Student: The target is a response regulator from Actinomycetes, possibly a single domain: MALARLHGGPLDGQIIPLDDADDKLIVPYSETQVVYHRRGEEQNTGESDGPTEIDYWFDESLEDISPSDD
The starting minibinder is: SPKQARLTARVEIDKNGNIRVTVVITARNGRRSTATAIYPLDVEVDMKRVIVEDENGNPLLVTVTLVRIDGEPVLVGQLQRLPQ

The predicted pose of the binder on its target:
Amino acid sequence: MALARLHGGPLDGQIIPLDDADDKLIVPYSETQVVYHRRGEEQNTGESDGPTEIDYWFDESLEDISPSDD
Amino acid sequence: SPKQARLTARVEIDKNGNIRVTVVITARNGRRSTATAIYPLDVEVDMKRVIVEDENGNPLLVTVTLVRIDGEPVLVGQLQRLPQ
């Protein structure tokens, strides 16, 4: 299990659970969306069997997204 | 970078007091797929997976996670192509 730590944008500072360590997270906003892009490797959060964290950063330039295997 | 698939969502409270999320995936060619996820009103975090079609008709996994941030339900999506 991994956790996303979000930097910047409307969800700055939030911790979100991940299904898979994808390159992109999409937050739907009514008629549009914001995207967070993965930046870095999984990091252990403490003991060896604890969750990992991955840093995701707000991408100001994107309005649409592609699937993760684009 | 050309337009890609879009993910949009509508969040409503249904007749039973649950949170109903309607997700719309609009493919590059304009094809639309919809899916619905239902969450209890008191959910703090829950992750659901739905399968839709990409622009070529291939399966696309959409993970829809509802997480409560500052008391507000927030939706986060992930798009993954399934193996053939």

Tutor: All structures and binding effects here are computed predictions, not laboratory measurements.

Student: Tell me whether V67F leaves predicted binding better or worse than that of the start, our first reference.

Tutor: Neither; predicted binding is about equal. Valine and phenylalanine both rest against target I16, so the extra bulk seems to add little. The reference stays.

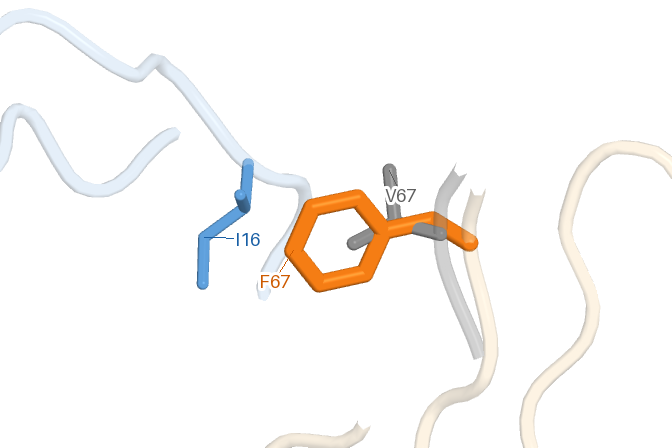
V67F beside target I16, with the old side chain gray, the new one orange and the target blue. Only one of the repeated predictions is pictured each time, with dashes for its possible hydrogen bonds; the text follows the consensus of the predictions, so the two can differ.

Student: Is R28K+M47T predicted to bind less well than the reference?

Tutor: No, better binding is predicted. Binder loop position 28 makes no lasting contact either way. On strand 4, methionine lies against target L18 and D19, whereas threonine only grazes D19. These contacts don't explain the gain, and neither edit can be credited alone. Both carry forward.

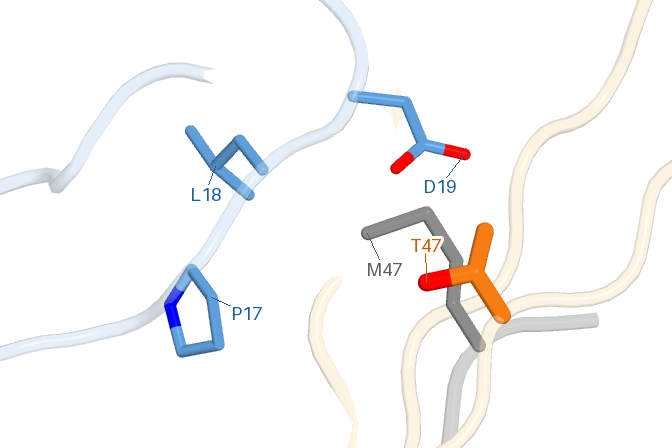
M47T with target P17, L18 and D19.

Student: My colleague thinks adding Q80R weakens predicted binding. Is that true?

Tutor: No, it is predicted to strengthen it. On binder strand 6, glutamine only brushes target D20 and D22. The longer, positive arginine forms salt bridges with target D22 and D70 and meets S68, which suggests charge matching. The binder also shifts, bringing its residues 3 to 5 against target D64, I65 and S66. This becomes the reference.

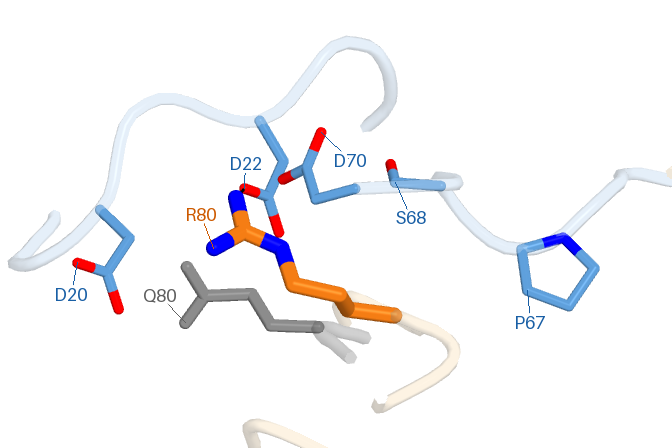
Q80R with target D20, D22, S68 and D70.

Student: Is the binder predicted to bind better with R80N?

Tutor: No, far worse in the prediction. Asparagine, short and neutral, scarcely reaches target D20. Both salt bridges vanish, the binder shifts, and those new contacts near its N-terminus go too, which probably explains the drop. R80 stays.

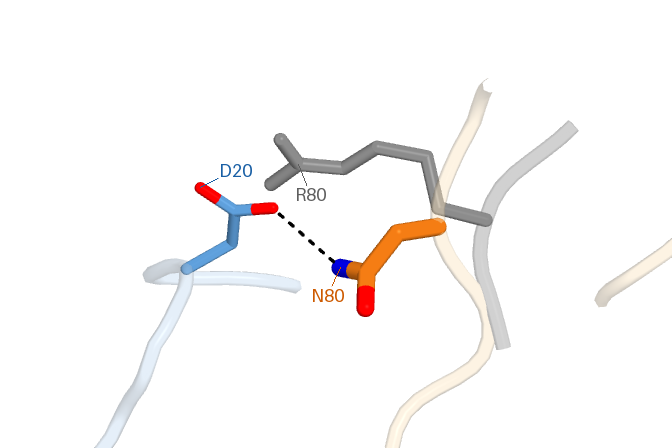
R80N near target D20, with the old binder laid onto the new pose.

Student: Tell me whether I25W+G77M is modelled to bind better or worse than the reference.

Tutor: Better, as modelled. Binder I25 has no stable partner, while tryptophan reaches target I65. Methionine keeps glycine's backbone hydrogen bond to target I26 and adds packing against I26 and P28. Binder K28 also gains a salt bridge to target D64. Burying more nonpolar surface plausibly helps, though the edits' shares are unknown. This is the new reference.

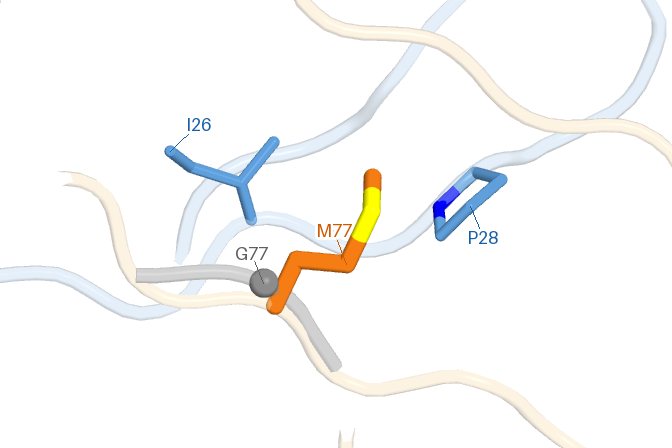
G77M with target I26 and P28.

Student: Would R6K+V76S be expected to bind less well?

Tutor: Yes, it is predicted to bind much more weakly. Binder R6 lies against target Q33, which lysine only skims. Binder V76 sits on target I16 and L25, a nonpolar patch that small, polar serine hardly engages. Salt bridges to target D20 and D70 also disappear. Lost hydrophobic packing is a likely cause, but either edit could contribute. Neither is kept.

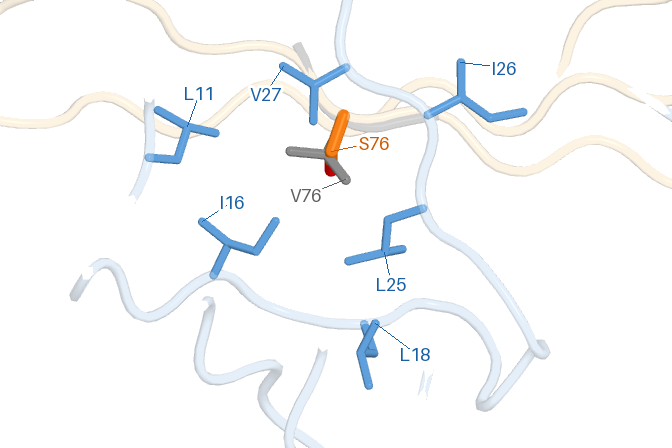
V76S with target I16, L25, I26 and V27.

Student: Is my colleague right that T8Q+Q78K is predicted to bind more poorly?

Tutor: Yes, predicted binding is far poorer. Binder position 8 trades packing on target T32 for a hydrogen bond to the E31 backbone. Lysine at 78 keeps glutamine's contacts with target D22 and L25 and bonds to the D20 backbone. However, binder A5 loses its backbone pairing with target I65, and binder R49 its bridge to D20. Such losses may outweigh the new bonds. The reference stands.

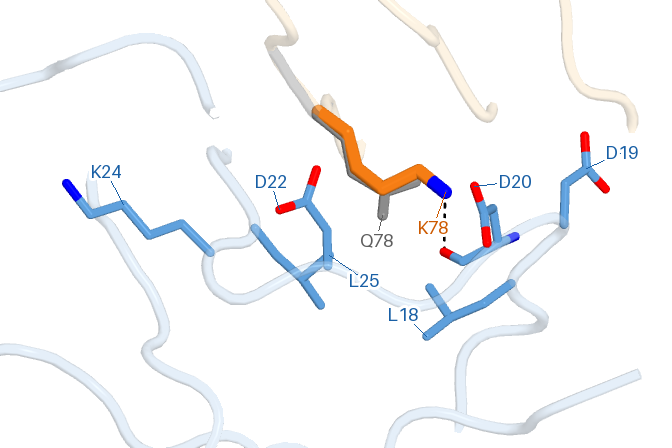
Q78K with target D20, D22 and L25.

Student: Does R81M improve computed binding?

Tutor: No, computed binding is about the same. Both side chains lean on target P67, suggesting that this contact needs no positive charge. The reference keeps R81.

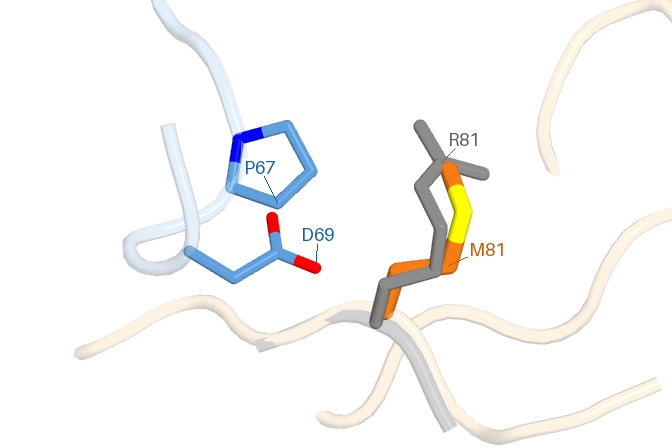
R81M with target P67 and D69.

Student: Tell me whether R80S+R81M leaves predicted binding better or worse.

Tutor: Worse, by prediction. Methionine still meets target P67, but serine gives up the bridges to target D22 and D70. Since R81M alone changes little, R80S is the likely cause. Neither carries forward.

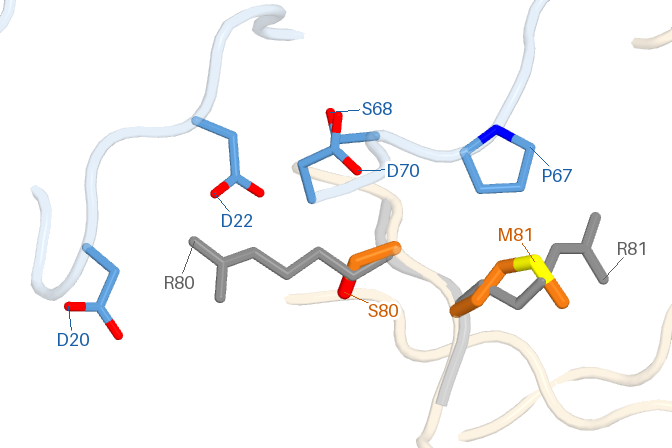
R80S+R81M with target D22, P67, S68 and D70.

Student: Is K3P+L75V predicted to give weaker binding?

Tutor: No, comparable binding is predicted. In the binder's opening loop, lysine grazes target D64, while proline settles against target L62. Valine at 75 covers target P28 as leucine does, so a smaller nonpolar residue appears sufficient. Binder R80 loses its bridge to target D70 without evident net cost. The reference is unchanged.

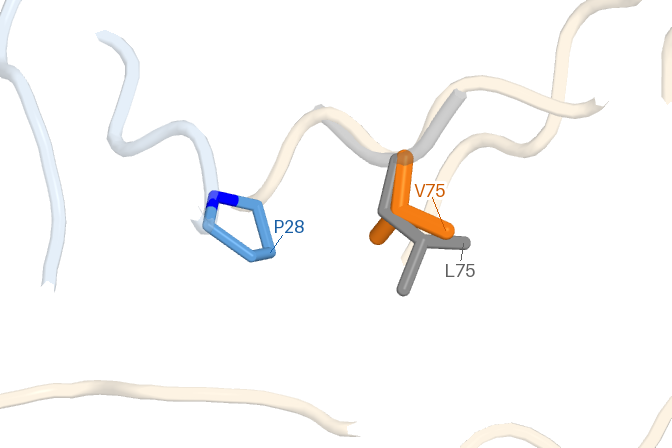
L75V with target P28.

Student: My colleague suspects I69N+Q78H has poorer modelled binding. What is your opinion?

Tutor: The prediction agrees, by a wide margin. Binder position 69 swaps packing against target Q14 for a hydrogen bond to it. Histidine at 78 retains target D22 but loses L25. An added polar bond may not repay the lost packing, although neither edit is isolated. Both are dropped.

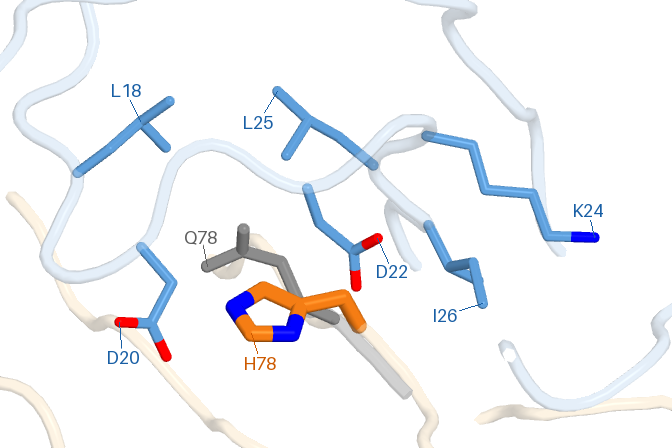
Q78H with target D22, K24 and L25.

Student: Does the binder do better with T65Y+L79E?

Tutor: No, modelled binding is worse. Tyrosine at 65 engages target L18 and D19, where threonine makes only glancing contact. But binder L79 lies on target P67 and pairs with the S68 backbone, and glutamate exchanges both for target I26. Binder Q4 and A5 also lose contacts with target D64 and I65. A negative charge may suit this acidic region poorly. The reference holds.

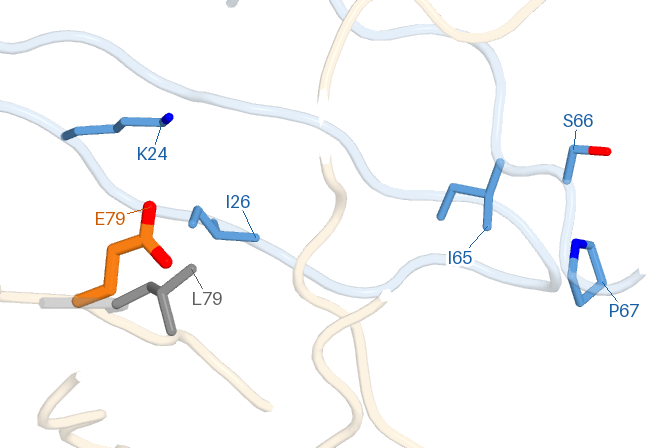
L79E with target I26, I65 and P67.

Student: Tell me whether L79I+R81E is better or worse than the reference.

Tutor: Its predicted binding is worse. Isoleucine preserves leucine's contacts, while glutamate trades packing on target P67 for a backbone bond with S68. Neighbouring binder R80 loses its packing on target D22 and its bridge to D70. Methionine is tolerated at 81, so repulsion from nearby target aspartates is plausible, though L79I may contribute. Neither edit stays.

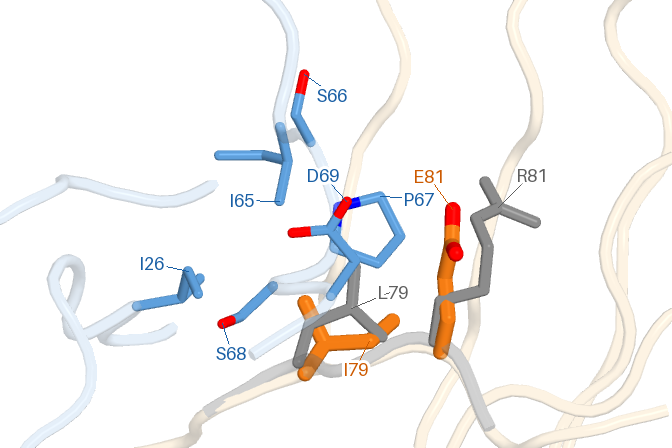
L79I+R81E with target P67, S68 and D69.

Student: Would V45R+L75P be expected to bind less well?

Tutor: No, similar binding is expected. Arginine at 45 keeps valine's contact with target P17 and adds a hydrogen bond to its backbone and a salt bridge to D19. Binder R49 loses its own D19 bridge, so the changes may cancel. Proline at 75 still meets target P28. The reference remains.

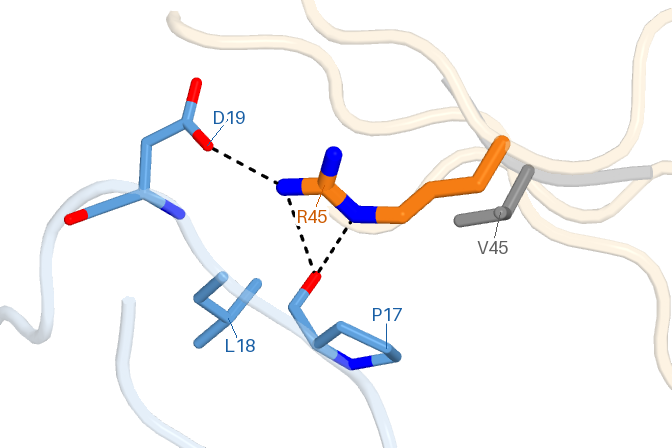
V45R with target P17, L18 and D19.

Student: Is it true, as my colleague thinks, that A5I+R81Y weakens computed binding?

Tutor: Yes, according to the prediction. Isoleucine at 5 keeps the backbone pairing with target I65 and reaches P67, but loses alanine's bond to D64. Tyrosine at 81 stays on target P67. Binder residues 6 to 8 lose their packing on target Q33, I26 and T32, so added bulk may unsettle strand 1, though either edit could be responsible. Both are set aside.

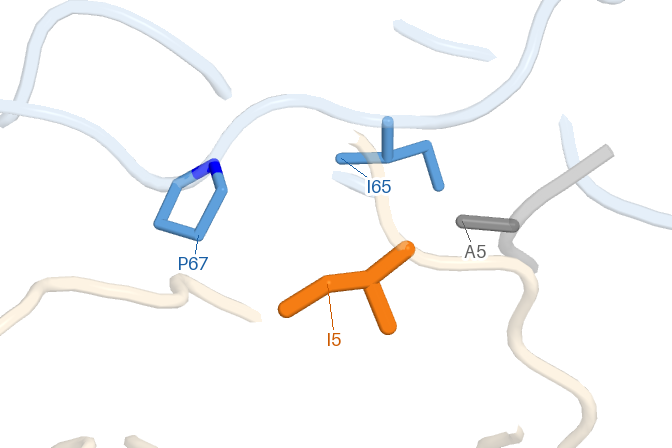
A5I with target I65 and P67.

Student: Is the binder predicted to bind better with R80I?

Tutor: No, computed binding is far worse. Isoleucine merely brushes target D20 and D22 and cannot replace arginine's bridges to D22 and D70. As with asparagine and serine, missing charge and reach probably explain it. R80 is retained.

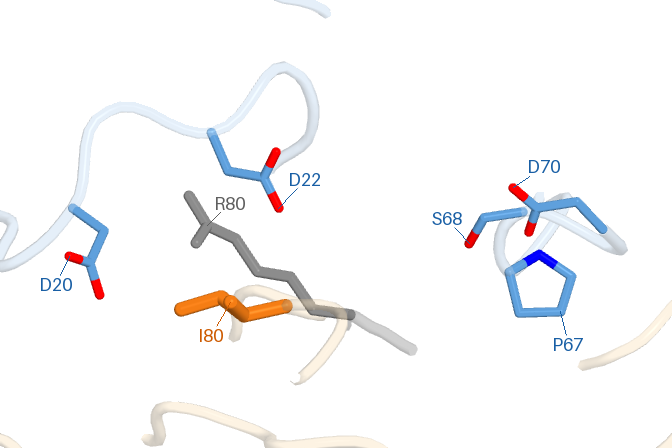
R80I with target D20, D22 and D70.

Student: Which design is best overall?

Tutor: The one carrying I25W+R28K+M47T+G77M+Q80R, predicted to bind far better than the start, with a confidently modelled interface: SPKQARLTARVEIDKNGNIRVTVVWTAKNGRRSTATAIYPLDVEVDTKRVIVEDENGNPLLVTVTLVRIDGEPVLVMQLRRLPQ

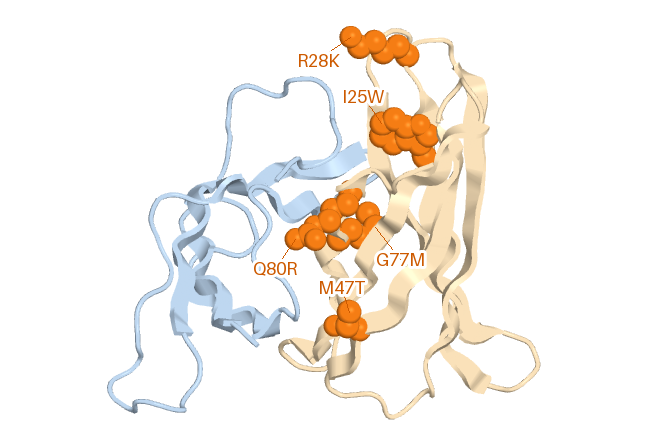
The final complex, with the target pale blue, the binder pale orange and side chains differing from the start as orange spheres.

Student: What does this target want from a binder?

Tutor: The predictions favor an interface centred on binder strand 6, with backbone bonds from position 77 to target I26 and from 79 to target S68, supported by binder A5 pairing with target I65. The clearest side-chain preference is arginine at 80, facing target D22 and D70. Binder R49 and K28 meet further aspartates.

They also favor nonpolar cover: binder V76 on target I16 and L25, binder M77 on target I26 and P28, binder L79 on target P67, and binder W25 on target I65. That evidence comes from paired edits, as does the case for keeping binder Q78. The binder tolerates phenylalanine at 67, valine or proline at 75, and methionine at 81.

Above all, the predictions argue against shorter, uncharged residues at binder position 80. Less certainly, they disfavor serine at 76, lysine or histidine at 78, glutamate at 79 or 81, and extra bulk at 5.